The starting design is a 70-residue minibinder against a DJ-1/PfpI domain-containing protein.

Target sequence: MEKVCILLANGFETIEALTPLDYIRRVGGEKSAILVSTTGDLNVKSAQGVTVKADCLIDELDAETLTAIIIPGGLPGATSLRDNDQVINLIKIMYEDEKLVTAICAGPIVLEKAGILSGKNATSYPGFGDEMASAKYQNDRVVVDENIITARAPAIATDFALEIVKKIYGKKKFEEIKSNILYDI

Starting binder: QEKRLPRDENGNPRPINLDDPEDRAALLAYFRRNEILPEQFDYIVEFLGRTYGKLDYDKALAVYDEYLAQ

Predicted complex (target, then binder):
């Protein structure tokens, strides 16, 4: 049973969190992806002013049950996640257990803080690469390096989410969801 | 130029002093290296502020205007 955790702090980038939530739930059902608050409050406000109710607090997670973790961008969302020791520790556990770790936009700076990007190919929103100095920085829209997926910006949220679906559920499910959302028309 | 934004002896970001010619040159190189677009400037200044400590906006803008003039 696949269980994907999308970590939220106030100021998260709305479509970078909700696009992968939407796509993963389409494939794996409502419980396959959850919104997780890192703020101590289930209500989390996006950078665009949208308040979402998270499914749980980070304190309630059991890392062993997780398949993947998703770090959205946004300011101050991404910097809040970077500065949160619980977030950093969870990322380290996921990486050490060879599980899928993903980030988009400003979010990849959180992976750098966790120390998992050394020598890995990765991307981010332009201007954040200096805070990912250990990585082999790429300008591609989506970068996959084994169990690490990074992507550039809010407009790339669709491709980011599809790549995560492909990694978790395989090529057949990836092609099915692409067709269902009319990606290629 | 390959100047990096300033870090302390432990490798942690430290405040960018835009009255210091070396820190100013580092910020100029940063804008050039990352090809920061005008519409990205405010977002990047917020990011730098949350990482290195708040920048003097007018001085940062002066550095950015110098980058654009090149």
């Amino acid at each position: 049973m696949e269980k994907v955790c999308i970590l939220l702090a106030n100021g998260f980038e709305t479509i970078e969190a909700l696009t992968p939530l939407d796509y993963i739930r389409r494939v794996g059902g409502e419980k396959s992806a959850i919104l997780v608050s890192t703020t101590g409050d289930l209500n989390v406000k996006s950078a665009q002013g949208v308040t979402v109710k998270a499914d749980c607090l980070i304190d309630e997670l059991d890392a062993e049950t997780l398949t993947a973790i998703i770090i959205p961008g946004g300011l101050p969302g991404a910097t809040s996640l970077r500065d949160n020791d619980q977030v950093i520790n969870l990322i380290k556990i996921m990486y050490e257990d060879e599980k899928l770790v993903t980030a988009i936009c400003a979010g990849p700076i959180v992976l750098e803080k966790a120390g998992i990007l050394s020598g890995k190919n990765a991307t981010s929103y332009p201007g954040f690469g200096d805070e990912m100095a250990s990585a082999k920085y790429q300008n591609d829209r989506v970068v996959v390096d084994e169990n690490i997926i990074t992507a550039r910006a809010p407009a790339i949220a669709t491709d980011f989410a599809l790549e995560i679906v492909k990694k978790i559920y395989g090529k057949k499910k990836f092609e099915e969801i692409k067709s269902n959302i009319l990606y290629d028309i | 130029q390959e100047k990096r934004l300033p870090r302390d002896e432990n490798g942690n970001p430290r405040p960018i002093n835009l009255d210091d010619p070396e820190d100013r040159a580092a910020l100029l190189a940063y804008f050039r290296r990352n090809e920061i677009l005008p519409e990205q400037f405010d977002y990047i200044v917020e990011f730098l502020g949350r990482t290195y400590g708040k920048l003097d906006y007018d001085k940062a803008l002066a550095v950015y205007d110098e980058y654009l003039a090149q």

Every structure and every effect on binding described here comes from a computational model, not from measurement.

The binder's second helix lies across the target. Its Q40, Y43, E46 and F47 cover a patch that includes target L75, Y125 and F128, while its R50, T51 and Y52 reach target P76, T79, R82 and E131. From the first helix, Y30 and N34 rest on target G127. Three binder arginines form salt bridges: R4 and R33 with target D130, and R7 with target E131.

Each mutant is made from the best design so far, called the template, and compared with it. All edits are in the binder.

## Mutant 1

Gain, loss or no change from E46L+Y52I?

Prediction: A large loss.

In helix 2, L46 lies against target L75 just as the glutamate does. Y52 touches and hydrogen-bonds to target E131, whereas I52 finds no lasting partner. The R7 salt bridge to target E131 and the T51 hydrogen bond to target R82 also disappear, and new packing by binder I36 and I44 does not compensate. Disruption around target E131 is a plausible cause, though the two edits cannot be separated.

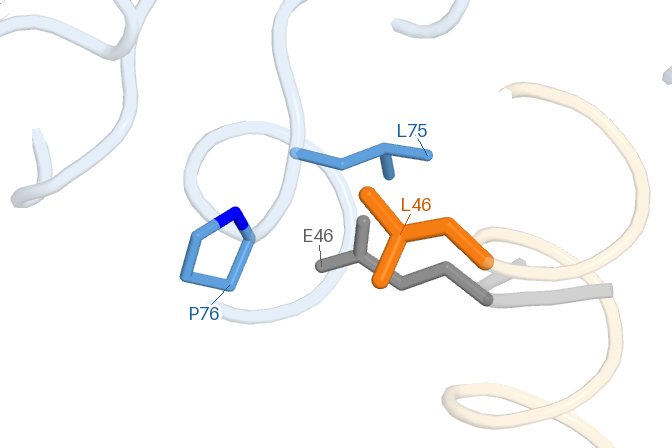
E46L beside target L75 and P76, with the old side chain in gray, the new one in orange and target residues in blue. In every panel, a dashed line is a polar contact in that particular model; a bond that most other predictions lack is treated as absent in the text.

## Mutant 2

How does I36A+Y43A+Y52A rate as a change to binding?

Prediction: Very harmful, most likely.

In the template, Y43 nestles against target L75, Y125 and F128, Y52 engages target E131, and the loop residue I36 only grazes target P126 and G127. With three alanines, the binder cannot be placed reliably. Stripping away two aromatic rings probably removes too much contact surface.

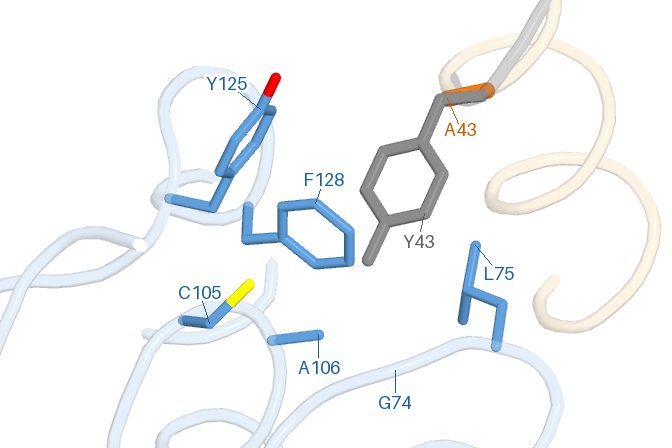
Y43A, laid onto the template's pose, with target residues including L75, Y125 and F128.

## Mutant 3

Does Y30N+R50M bind the target less or more avidly than the template?

Prediction: Less avidly.

In helix 1, Y30 covers target G127 and D130 and hydrogen-bonds to the G127 backbone. The smaller N30 offers only a hydrogen bond to target D130. M50 keeps target P76 and picks up L75, but lacks the arginine's contact with target T79 and its backbone hydrogen bond to target R82. These losses seem to outweigh the extra packing of binder F47 on target L75 and I109.

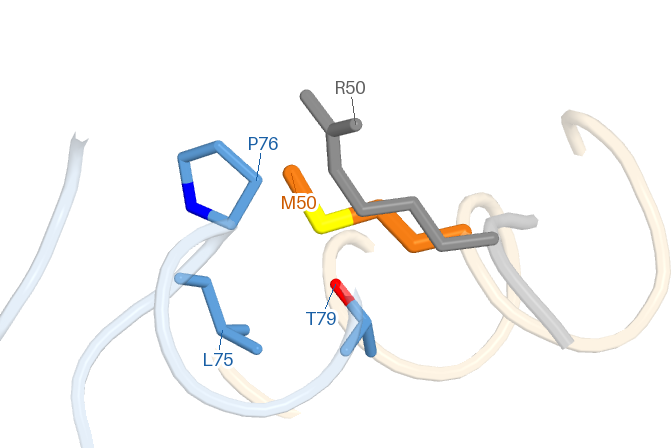
R50M with target L75, P76 and T79.

## Mutant 4

Is binding better after I36Y+F47L, or not?

Prediction: No, it is much worse.

The template's F47 sits against target T79, F128 and E131, and the mutant has no dependable binding arrangement. Leucine may be too small to replace the flat ring, or tyrosine may crowd the loop that passes target P126 and G127. Either edit could be responsible.

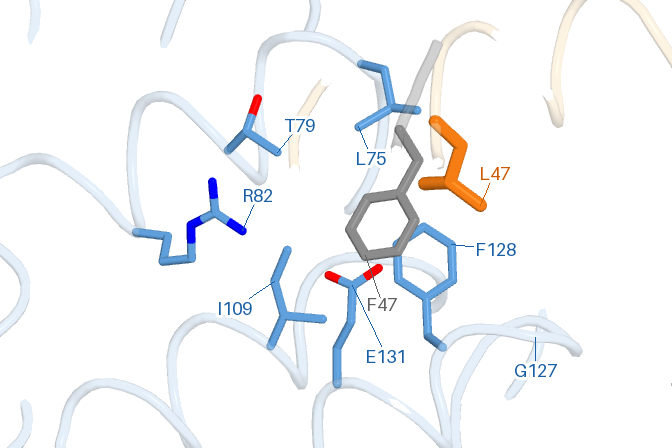
F47L among target residues including T79, I109, F128 and E131.

## Mutant 5

Does R7F+E46L make a better or a worse binder?

Prediction: A far worse binder.

Phenylalanine cannot replace the salt bridge from the loop residue R7 to target E131, and it makes no consistent contact of its own. L46 still touches target L75. The missing charge pair is the visible suspect, but E46L now appears in two large losses and may carry its own cost.

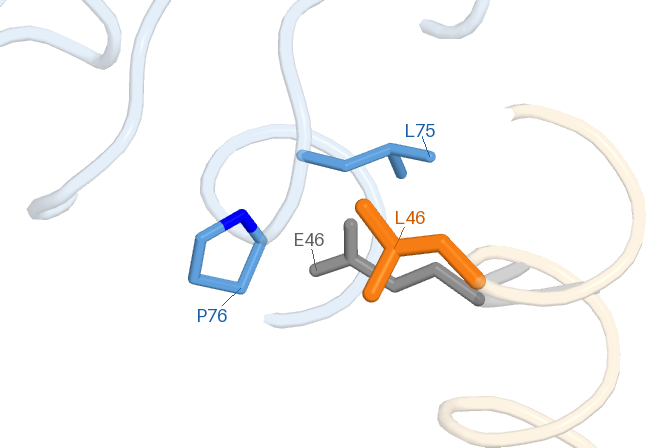
E46L next to target L75 and P76.

## Mutant 6

Gain, loss or no change from R4V+I36L+E46V?

Prediction: A loss.

V4 gives up the loop's salt bridge to target D130. L36 brushes target P126 and G127 as lightly as isoleucine does, and V46 stays on target L75. New hydrogen bonds form from binder N34 to target G127 and from binder R50 to target T79 and S80. The lost salt bridge may count for more, and valine's poor fit to helices could add to the cost.

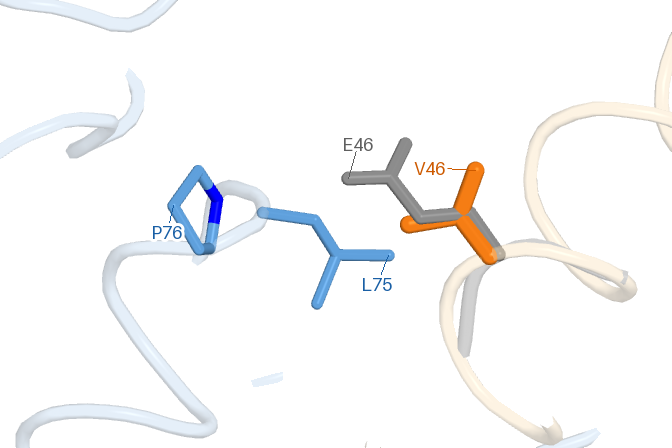
E46V with target L75 and P76.

## Mutant 7

How would you rate the effect of E46Q+Y64H on binding?

Prediction: Beneficial, most likely. Both edits enter the template.

Q46 rests on target L75 as E46 does, and position 64 in helix 3 has no stable contact with the target before or after. The contacts therefore do not explain the gain. One possibility is that glutamine, which keeps glutamate's shape without its charge, sits more comfortably beside a leucine, but Y64H may also contribute.

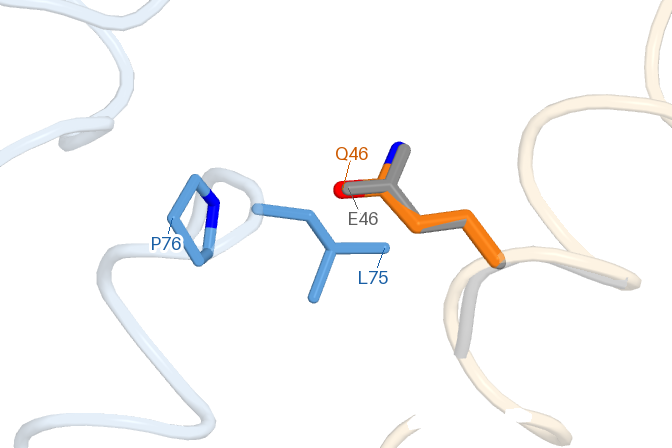
E46Q with target L75 and P76.

## Mutant 8

Compared with the template, does Y43E+T51Q bind less or more avidly?

Prediction: Much less avidly.

The template has Y43 against target L75, Y125 and F128, while T51 hydrogen-bonds to target R82 and touches target E131. No trustworthy placement emerges for the mutant. Putting a charge where an aromatic ring meets a hydrophobic patch is probably costly, and the longer glutamine may not reproduce threonine's hydrogen bond.

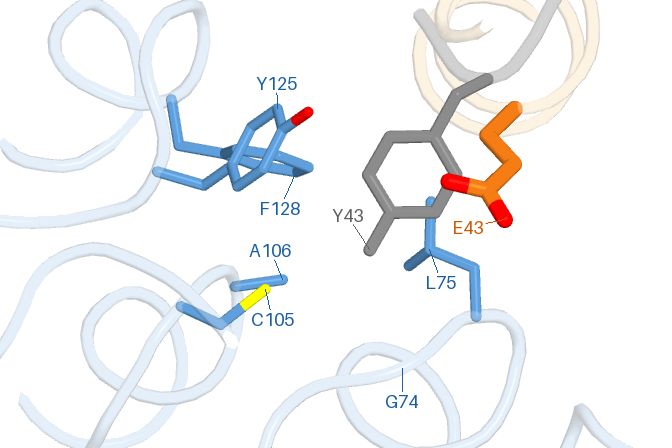
Y43E among target residues including L75, C105, Y125 and F128.

## Mutant 9

Does binding improve after R50T+Y52L, or not?

Prediction: No, it is far worse.

T50 reaches only target T79, giving up target P76 and R82. L52 loses hold of target E131, and between them binder T51 loses both its contacts. This end of helix 2 appears to loosen. As with isoleucine in mutant 1, an aliphatic residue at 52 fails to take over the tyrosine's contacts, although each case includes a second edit.

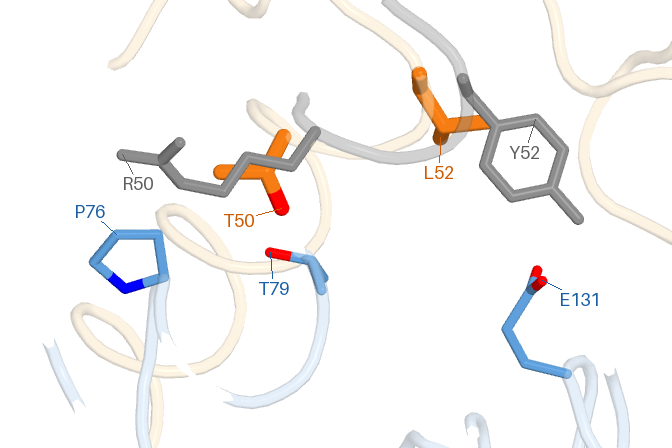
R50T+Y52L with target P76, T79 and E131.

## Mutant 10

Would N34F+Q46I turn the template into a better or a worse binder?

Prediction: A much worse binder.

In the current template, N34 hydrogen-bonds to the backbone of target G127. F34 spreads over target G127, G129 and D130 but cannot make that bond, and binder Y30 comes off target D130. I46 remains on target L75. Although binder R7 and R50 gain hydrogen bonds, a bulky ring may suit this polar stretch poorly, and a hydrophobic residue at 46 again accompanies a loss.

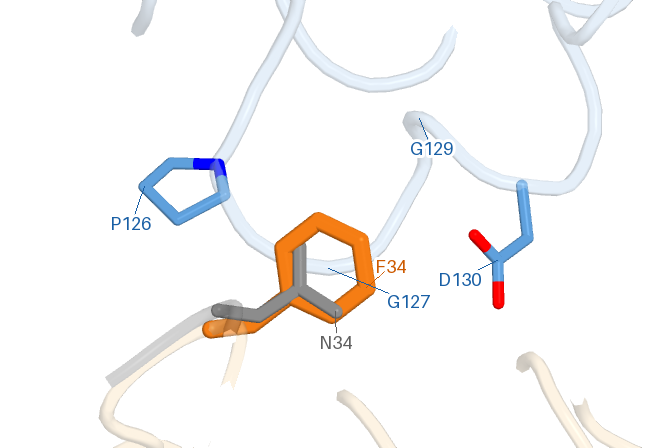
N34F with target P126, G127, G129 and D130.

## Mutant 11

Gain, loss or no change from Q40N+T51P?

Prediction: A large loss.

Q40 normally leans on target Y125, and T51 meets target R82 and E131. The mutant's position is too uncertain for its contacts to be read. Proline removes threonine's hydroxyl and probably distorts helix 2, while the shorter asparagine may fall short of target Y125.

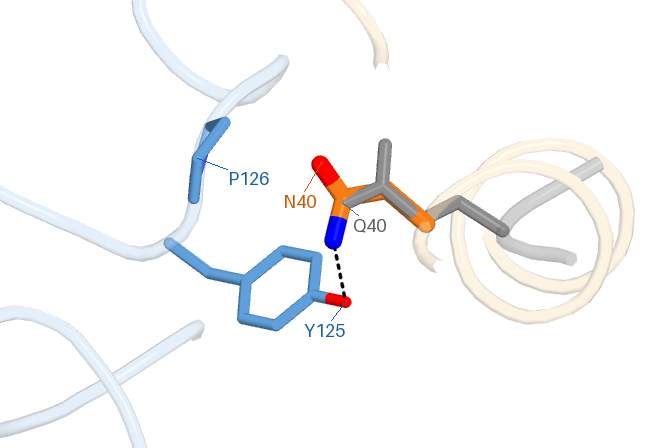
Q40N with target Y125 and P126.

## Mutant 12

How does R50E+K54P rate as a change to binding?

Prediction: Beneficial, most likely. Both edits are carried forward.

E50 preserves the packing on target P76 and T79 and the backbone hydrogen bond to target R82, and adds a hydrogen bond to target T79. Neither methionine nor threonine keeps that full set, and a negative charge may also be welcome near target R82. Position 54 makes no lasting target contact as lysine or proline, but proline could stiffen its loop, so the credit cannot be assigned.

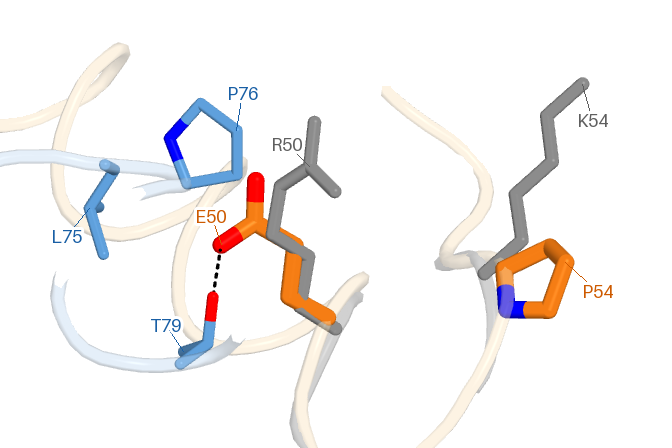
R50E+K54P with target L75, P76 and T79.

## Mutant 13

Does R33E+I36A hold the target less or more avidly than the template?

Prediction: Far less avidly.

The salt bridge from R33 to target D130 disappears, and E33 finds no replacement. A36 loses even the light touch on target P126 and G127. Binder F47 gains packing on target T79 and I109, but not enough to compensate. Repulsion between E33 and the acidic target surface is a reasonable inference, with the smaller residue at 36 possibly adding to it.

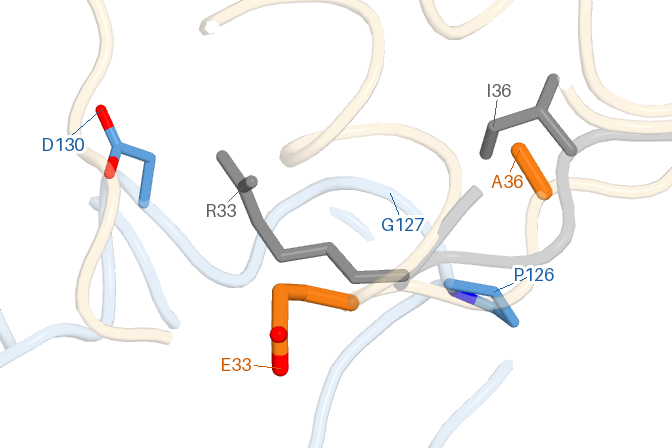
R33E+I36A with target P126, G127 and D130.

## Mutant 14

Is binding better after K3P+N10D+Y30F, or not?

Prediction: Better, yes. All three edits join the template.

F30 still covers target G127 and D130, without tyrosine's hydrogen bond to the G127 backbone. Binder N34 gains a hydrogen bond to target D130, I36 settles on target P126, and I44 meets target Y125. The hydroxyl at 30 thus looks dispensable, and removing it may allow a closer fit. Loop positions 3 and 10 have no consistent target contact in either design, but their edits could help indirectly.

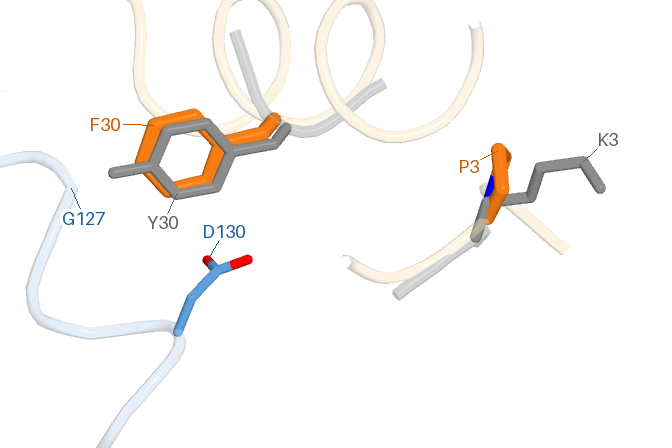
Y30F+K3P with target G127 and D130.

## Mutant 15

Does Q46E+E50Y make a better or a worse binder?

Prediction: A worse binder.

E46 stays on target L75 but restores the charge removed in mutant 7. Y50 retains the packing on target P76 and T79 and the backbone bond to target R82, yet drops the hydrogen bond to target T79. Binder N34 also loses its bond to the target G127 backbone. The result fits a preference for Q46 and E50 without showing which matters more.

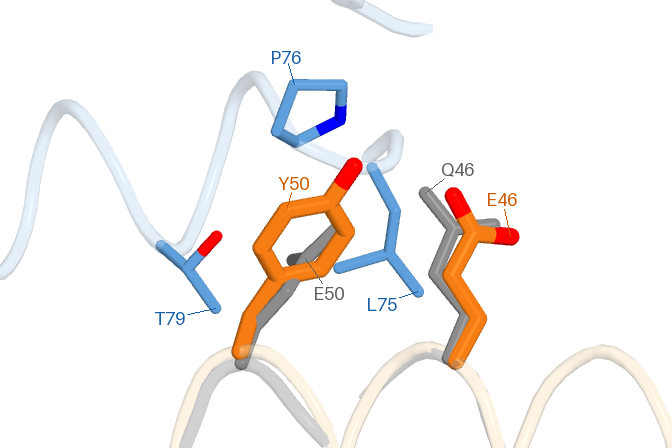
Q46E+E50Y with target L75, P76 and T79.

## Mutant 16

Gain, loss or no change from R33N+F47V?

Prediction: A large loss.

In the template, R33 pairs with target D130 and F47 fits against target I109, F128 and E131. The mutant has no convincing placement, probably because it gives up a charge pair and a large ring together. Both smaller replacements for F47 end this way, though neither is tested alone.

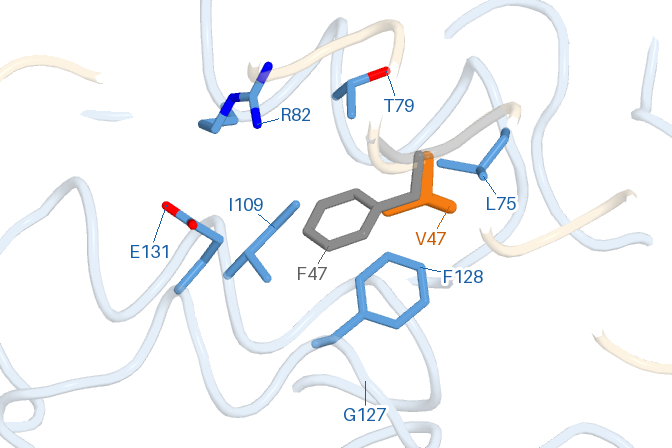
F47V, laid onto the template's pose, with target residues including I109, F128 and E131.

## What this target wants

The best design overall is mutant 14, which carries K3P+N10D+Y30F+E46Q+R50E+K54P+Y64H and is predicted to bind far better than the starting design.

Final binder: QEPRLPRDEDGNPRPINLDDPEDRAALLAFFRRNEILPEQFDYIVQFLGETYGPLDYDKALAVHDEYLAQ

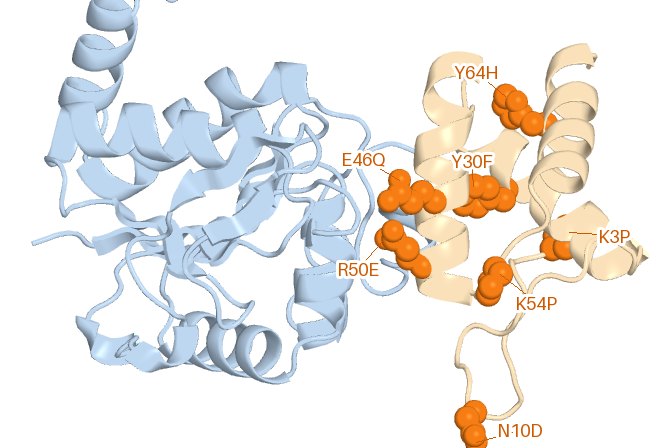
The whole final complex, with the target in pale blue, the binder in pale orange and side chains that differ from the start as orange spheres.

Every mutant combines edits, so preferences at single positions are inferences. The predictions favor an aromatic face on binder helix 2: Y43 against target L75, C105, Y125 and F128, with a hydrogen bond to the target G74 backbone; F47 against target I109 and F128; and Y52 hydrogen-bonded to target E131. Binder I36, Q40 and I44 extend the packing over target Y125 and P126.

Around this core, the predictions favor arginines at binder positions 4, 7 and 33 to pair with target D130 and E131. They also favor a ring at 30 and a small polar asparagine at 34 over target G127, neutral glutamine at 46 beside target L75, and glutamate at 50 and threonine at 51 to hydrogen-bond with target T79 and R82.

They disfavor designs that shrink or charge the interface aromatics, remove the salt-bridging arginines, put a bulky ring at 34 or place proline at 51. Leucine, valine and isoleucine at 46 appear only in mutants with weaker predicted binding, even though each still touches target L75.